A tryptophan stood out among the residues of the site considered here, a patch of strand, loop and helix on the putative mRNA interferase YoeB from Burkholderiales. The binder was a nanobody of 118 residues. Every structure and binding outcome below was computed, and none was measured.

Target sequence: MTQKKKAKNKAAVASNCKVAWSDHAWDDYLYWQKHNLAIVGEINGLIEEISRDPFRGTGKPEALRGDLTGFWSRRITKEDRLVYIVMEGVIHVMACRFHYE

Starting nanobody: EVQLVESGGGLVQPGGSLRLSCAASGYSVSKLALGWYRQAPGKGREFVAAIYELDITSYADSVKGRFTISRDNSKNTVYLQMNSLRAEDTAVYYCAARRHSSFRFSYWGQGTQVTVSS

Structure prediction before any mutation:
Amino acid sequence: MTQKKKAKNKAAVASNCKVAWSDHAWDDYLYWQKHNLAIVGEINGLIEEISRDPFRGTGKPEALRGDLTGFWSRRITKEDRLVYIVMEGVIHVMACRFHYE
Amino acid sequence: EVQLVESGGGLVQPGGSLRLSCAASGYSVSKLALGWYRQAPGKGREFVAAIYELDITSYADSVKGRFTISRDNSKNTVYLQMNSLRAEDTAVYYCAARRHSSFRFSYWGQGTQVTVSS
Repeated sequence: MTQKKKAKNKAAVASNCKVAWSDHAWDDYLYWQKHNLAIVGEINGLIEEISRDPFRGTGKPEALRGDLTGFWSRRITKEDRLVYIVMEGVIHVMACRFHYE
Repeated sequence: EVQLVESGGGLVQPGGSLRLSCAASGYSVSKLALGWYRQAPGKGREFVAAIYELDITSYADSVKGRFTISRDNSKNTVYLQMNSLRAEDTAVYYCAARRHSSFRFSYWGQGTQVTVSS
């Protein structure tokens, strides 16, 4: 992703802060709501940070590679990652439990 | 149990096109992430394209602009439209899928041969 495209995506999210959940990510989120509310709080905090800057912040933001090209991750716990992609001003959360390795 | 069957491979001239199909059974393609990988003789398996929930797509740099992945939920089938084919696209193409319990592709078809040769 080019620097110009990153700047455009950042501005779009800042002006239209919407979050969409894939079915997989929503199931992960419901798992945490049932089993560990502290993790829900961590996820919510990361999403708040992503709404301000999708590419910088806590959780060691990392652009993913291979079959996950275009996605980003942030660390939730030692074992868990928040996987997301920002498109057209929307934060698409694709997973929030376990990690890709 | 997810089962995947590829079709549509064949012999084509450079610059030509092919459309690969991956028919899924045992699970709805609307609930899966599905992708295509390829393997040329003597080389490792290479990511080609994937389609995720919400129709979010990802492509290897080597195929961007030439290949398009799509999904038809009514036929429980995923397609790979391959345009502007080159000799280096010659490989066995595999359809792959994952369920919600894994973020990595773990179900694989048998593969379909694509040969780009004049």

Numbering ran sequentially along each chain and followed no antibody scheme. Each variant was compared with the parent sequence, the best design up to that point.

## Variant 1: positions 102 and 104

Ser102Asp and Arg104Tyr altered the binder's CDR3. The starting nanobody had no reliable placement on the target, so neither original residue had known partners. If both changes were introduced, predicted binding stayed about the same. The placement remained uncertain, and the parent sequence was kept.

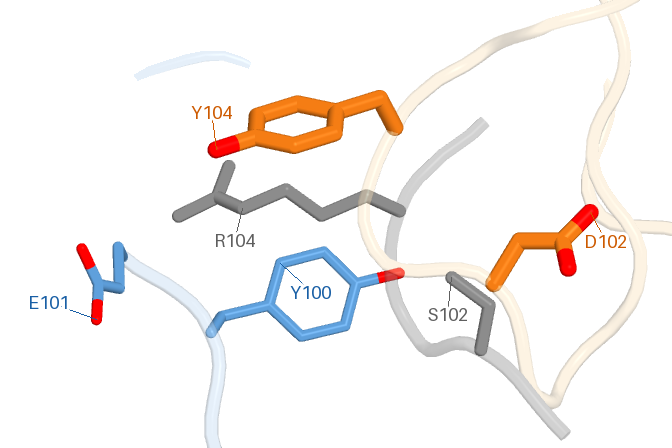
Ser102Asp and Arg104Tyr with target Tyr100 and Glu101, showing old side chains in gray, new ones in orange and target residues in blue. Each close-up shows one of several predicted models, with close polar atoms joined by dashes; the text goes by what most predictions agree on, which may be fewer bonds.

## Variant 2: position 56

Ile56Leu exchanged a CDR2 residue of unknown contacts for its isomer. For this binder, the change was computed to be roughly neutral and was not retained. It preserved size and hydrophobicity, and no dependable pose emerged.

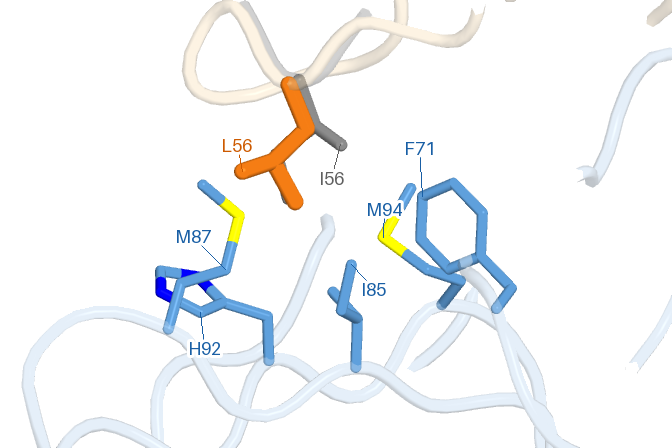
Ile56Leu with target Phe71, Ile85, Met87, His92 and Met94.

## Variant 3: positions 52 and 56

Tyr52Thr joined Ile56Leu in CDR2, where no contacts were established. The pair was expected to weaken the complex and was discarded. Although the pose stayed unresolved, Leu56 alone had been neutral, which pointed to the loss of the aromatic ring at 52.

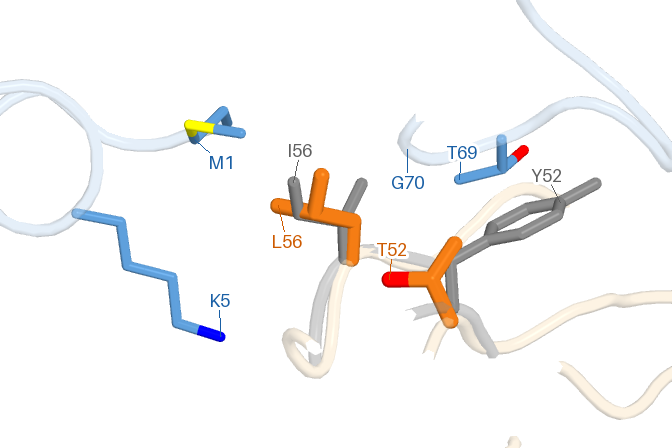
Tyr52Thr and Ile56Leu with target Met1, Lys5, Thr69 and Gly70, the old binder overlaid on the new pose.

## Variant 4: positions 52 and 101

Tyr52Asp in CDR2 and Ser101Glu in CDR3 replaced two residues of undetermined contacts with acids. When both were introduced, modelled binding weakened, and they were dropped. The ring at 52 was again missing, but neither change could be blamed individually.

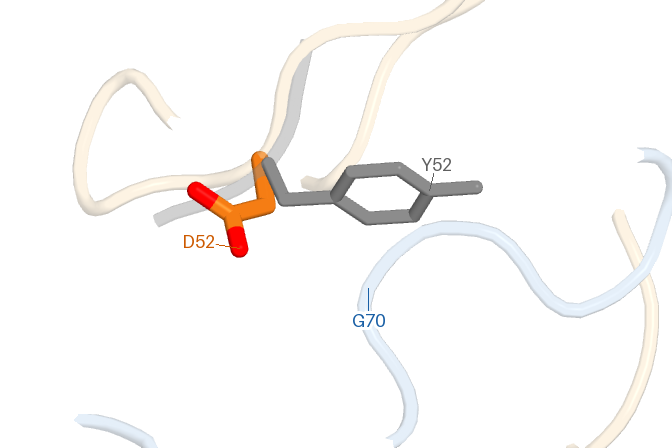
Tyr52Asp with target Gly70, the old binder overlaid on the new pose.

## Variant 5: positions 56 and 105

Ile56Val shortened a CDR2 side chain and Phe105Tyr added a hydroxyl in CDR3, both at positions without assigned partners. These conservative changes were predicted to be about neutral. The nanobody still lacked a credible pose, and the parent sequence stood.

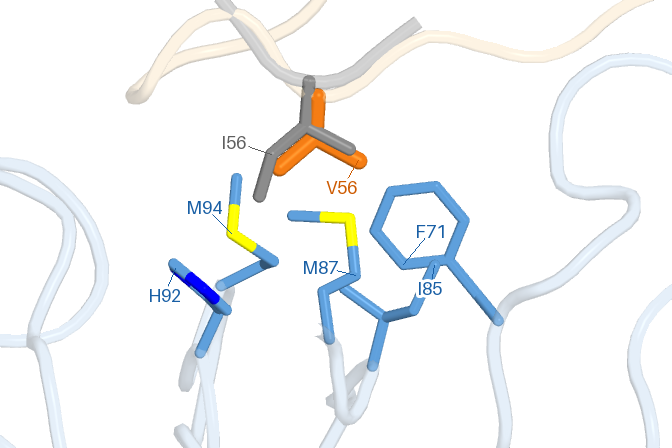
Ile56Val with target Phe71, Ile85, Met87, His92 and Met94.

## Variant 6: positions 52 and 56

Tyr52Arg and Ile56Met put flexible side chains at two CDR2 positions of unknown contacts. A weaker complex was expected, so both were rejected. No trustworthy interface explained this, though it matched the earlier losses of Tyr52.

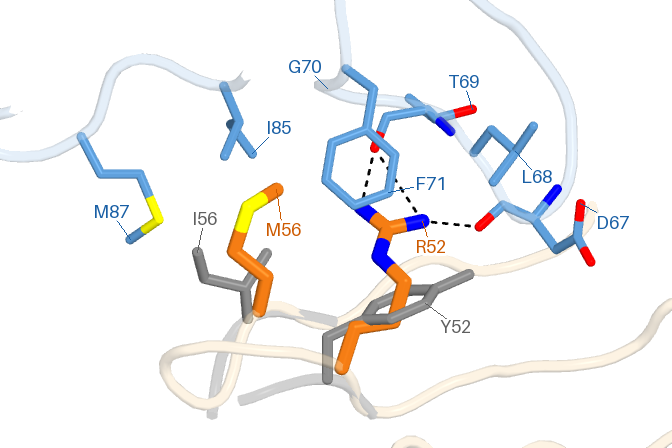
Tyr52Arg and Ile56Met with target Asp67 to Phe71, Ile85 and Met87, the old binder overlaid on the new pose.

## Variant 7: position 31

Lys31Arg replaced a CDR1 lysine whose partners were undefined. With this change, computed binding remained much the same. The positive charge was conserved, the docking stayed doubtful, and the lysine was kept.

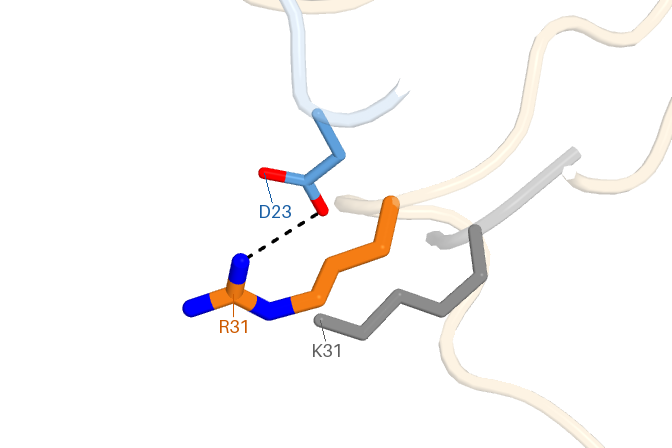
Lys31Arg with target Asp23.

## Variant 8: positions 101 and 105

Ser101Glu and Phe105Tyr were combined in CDR3, again without known contacts. The combination was modelled as roughly neutral and set aside. It gave no reliable pose, but the tolerance of Glu101 in the binder suggested that Tyr52Asp had caused the decline in variant 4.

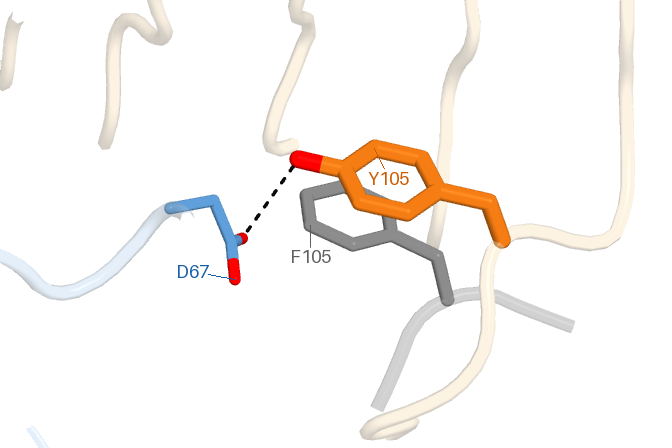
Phe105Tyr with target Asp67.

## Variant 9: positions 53 and 104

Glu53Asn in CDR2 and Arg104Ala in CDR3 removed two charges with no established partners. They were expected to weaken the complex and were not adopted. Their effects could not be separated, and the uncertain pose offered no reason.

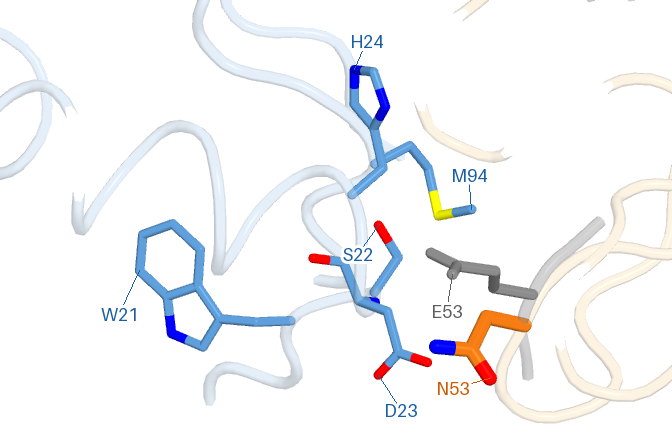
Glu53Asn with target Trp21, Ser22, Asp23, His24 and Met94.

## Variant 10: position 58

Ser58Lys made a small CDR2 residue of unknown contacts long and cationic. If lysine was introduced, predicted binding hardly moved. The placement was still unsettled, and serine remained.

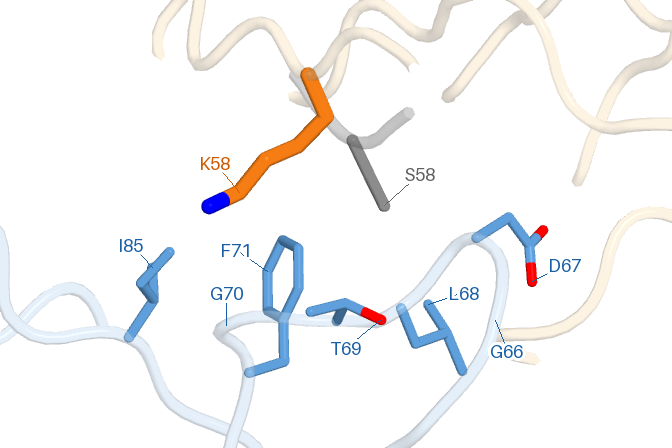
Ser58Lys with target Gly66 to Phe71 and Ile85.

## Variant 11: position 50

Ala50Arg replaced a CDR2 alanine with no assigned partner. For this binder, the change was computed to hinder binding and was rejected. Arginine may have been too bulky or too charged there, although no firm pose confirmed either explanation.

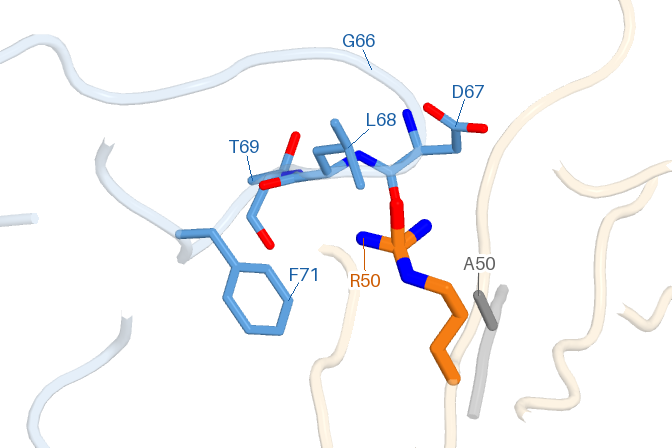
Ala50Arg with target Gly66 to Thr69 and Phe71.

## Variant 12: positions 52 and 104

Tyr52Phe in CDR2 accompanied Arg104Tyr in CDR3, the contacts of both being undetermined. The pair was expected to leave the complex essentially unchanged and was not kept. Despite another unresolved pose, the result suggested that the ring at 52 mattered more than its hydroxyl.

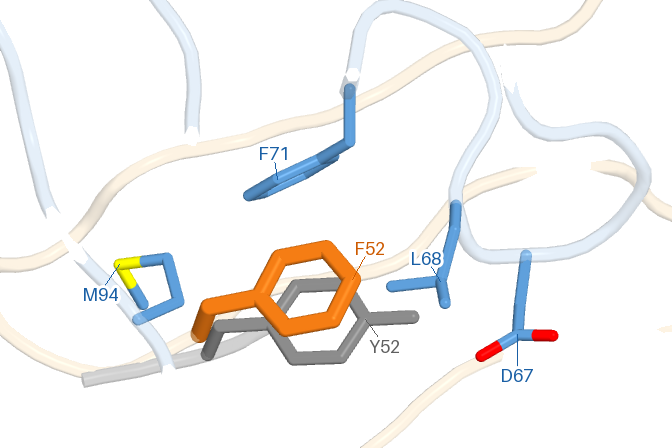
Tyr52Phe with target Asp67, Leu68, Phe71 and Met94.

## Variant 13: positions 52 and 53

Tyr52Ser and Glu53Arg removed a ring and reversed a charge at CDR2 positions without known partners. When both were introduced, modelled binding weakened, and the parent sequence stayed. The pose was unreliable, and either change could have been responsible.

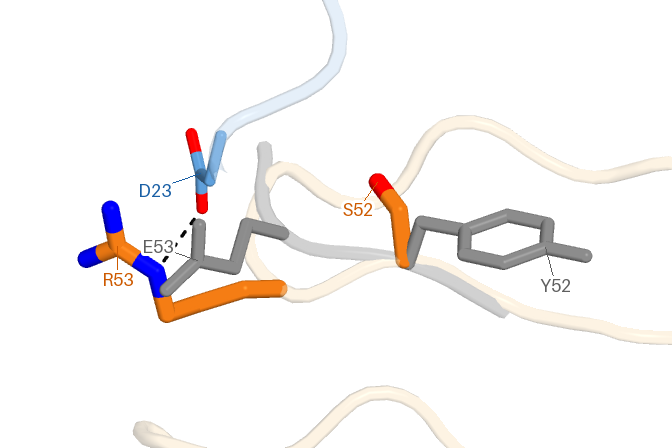
Tyr52Ser and Glu53Arg with target Asp23, the old binder overlaid on the new pose.

## Variant 14: positions 102 and 103

Ser102Arg and Phe103Thr replaced neighbouring CDR3 residues whose contacts were unknown. Together they were predicted to help binding greatly, and this variant became the parent sequence.

A well-defined interface now appeared. Arg102 formed a salt bridge with target Asp28, lay against target Phe98 and made a main-chain hydrogen bond with target Glu101. Thr103 had no persistent partner. Arginine's reach and charge plausibly anchored the loop, but removing the phenylalanine could also have helped, and neither change was tested alone.

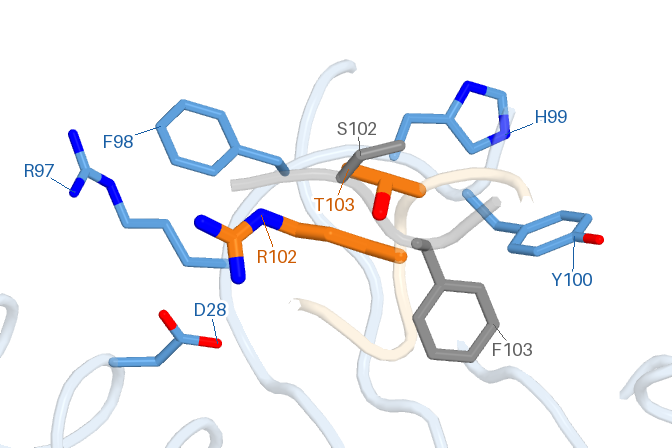
Ser102Arg and Phe103Thr with target Asp28 and Arg97 to Tyr100, the old binder overlaid on the new pose.

## Variant 15: positions 58 and 101

Ser58Phe in CDR2 and Ser101Met in CDR3 replaced serines that hydrogen-bonded to the target backbone, at Thr69 and Met94 respectively. The pair was expected to strengthen the complex, and both were carried forward.

Phe58 rested on target Gly70, Phe71 and Ile85. Met101 nestled among target Leu68, Phe71, Met94 and Ala95, while its backbone bonded to that of target Glu101. Elsewhere, binder Leu54 gained contact with target Trp21, and binder Arg98 with Leu68. Binder Phe47 left Gly66 and Asp67, and binder Glu53 lost its hydrogen bond to Ser22. Added hydrophobic burial probably outweighed these losses, though this comparison could not apportion the credit.

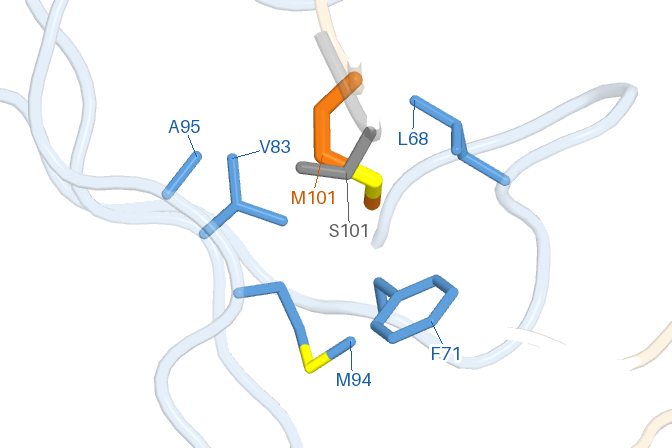
Ser101Met with target Leu68, Phe71, Val83, Met94 and Ala95.

## Variant 16: position 58

Phe58Ser restored the original CDR2 residue, removing the ring that touched target Gly70, Phe71 and Ile85. With serine reintroduced, predicted binding improved, giving a new parent sequence.

Ser58 regained its hydrogen bond to the backbone of target Thr69. Binder Phe47 returned to Gly66 and Asp67, and binder Arg98 traded its contact with Leu68 for a salt bridge to Asp67, while Met101 lost touch with Ala95. The smaller residue apparently let this target loop sit closer to the nanobody. Since this variant differed from variant 14 only by Ser101Met, the methionine accounted for the net gain.

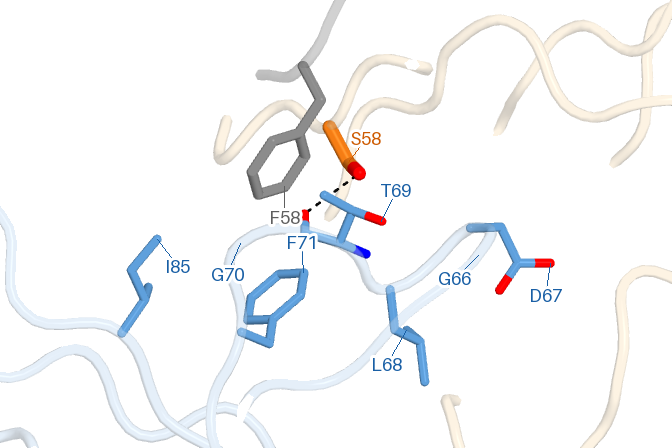
Phe58Ser with target Gly66 to Phe71 and Ile85.

## Variant 17: position 101

Met101Pro replaced the CDR3 residue that contacted target Leu68, Phe71, Val83 and Met94 and shared a main-chain hydrogen bond with target Glu101. For this binder, the change was computed to hinder binding severely and was rejected.

Pro101 touched only target His24 and Tyr100, and binder Glu53 gained a hydrogen bond to the backbone of His24. Proline is short, restricts the backbone and lacks an amide hydrogen, which probably explained the loss of both the hydrophobic contacts and the main-chain bond.

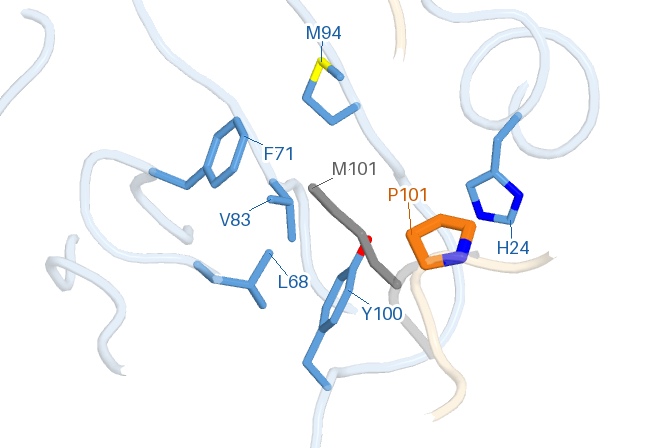
Met101Pro with target His24, Leu68, Phe71, Val83, Met94 and Tyr100.

## The resulting design and its target

Variant 16 was the best overall. It carried Ser101Met, Ser102Arg and Phe103Thr, had a confidently modelled interface and was predicted to bind far better than the starting nanobody.

Final nanobody: EVQLVESGGGLVQPGGSLRLSCAASGYSVSKLALGWYRQAPGKGREFVAAIYELDITSYADSVKGRFTISRDNSKNTVYLQMNSLRAEDTAVYYCAARRHMRTRFSYWGQGTQVTVSS

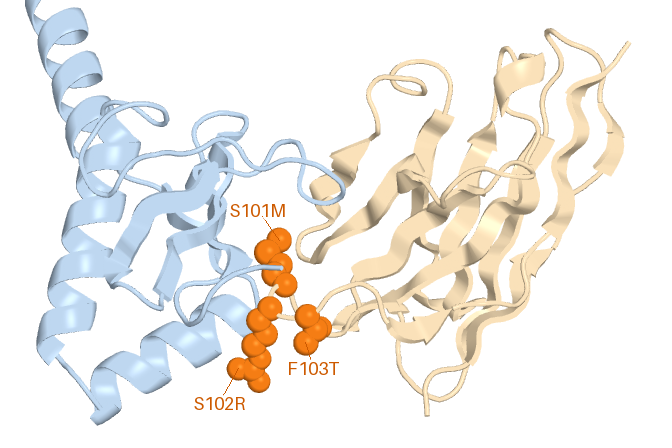
The whole final complex, with the target pale blue, the binder pale orange and side chains differing from the start as orange spheres.

The predictions favored covering the hydrophobic surface around target Leu68, Phe71 and Met94. A long nonpolar side chain suited binder position 101, and an aromatic ring suited 52, where tyrosine touched Leu68 and Phe71 and hydrogen-bonded to the Asp67 backbone. Binder Ile56 covered Phe71, Ile85, Met87, His92 and Met94. Other aliphatic residues seemed tolerable there, but were tried only before the pose was defined.

Polar partners were favored along the target loop, with binder Tyr37 and Arg98 engaging Asp67 and a small Ser58 bonding to the Thr69 backbone. Binder Glu53, Arg99 and His100 met target His24, although Glu53 also lay near the like charge of Asp23. Arg102 was favored together with Thr103, and in the final model it retained only its contact with target Phe98.

The predictions argued against proline at 101, phenylalanine at 58 and, on less secure structural grounds, arginine at 50 or a non-aromatic residue at 52.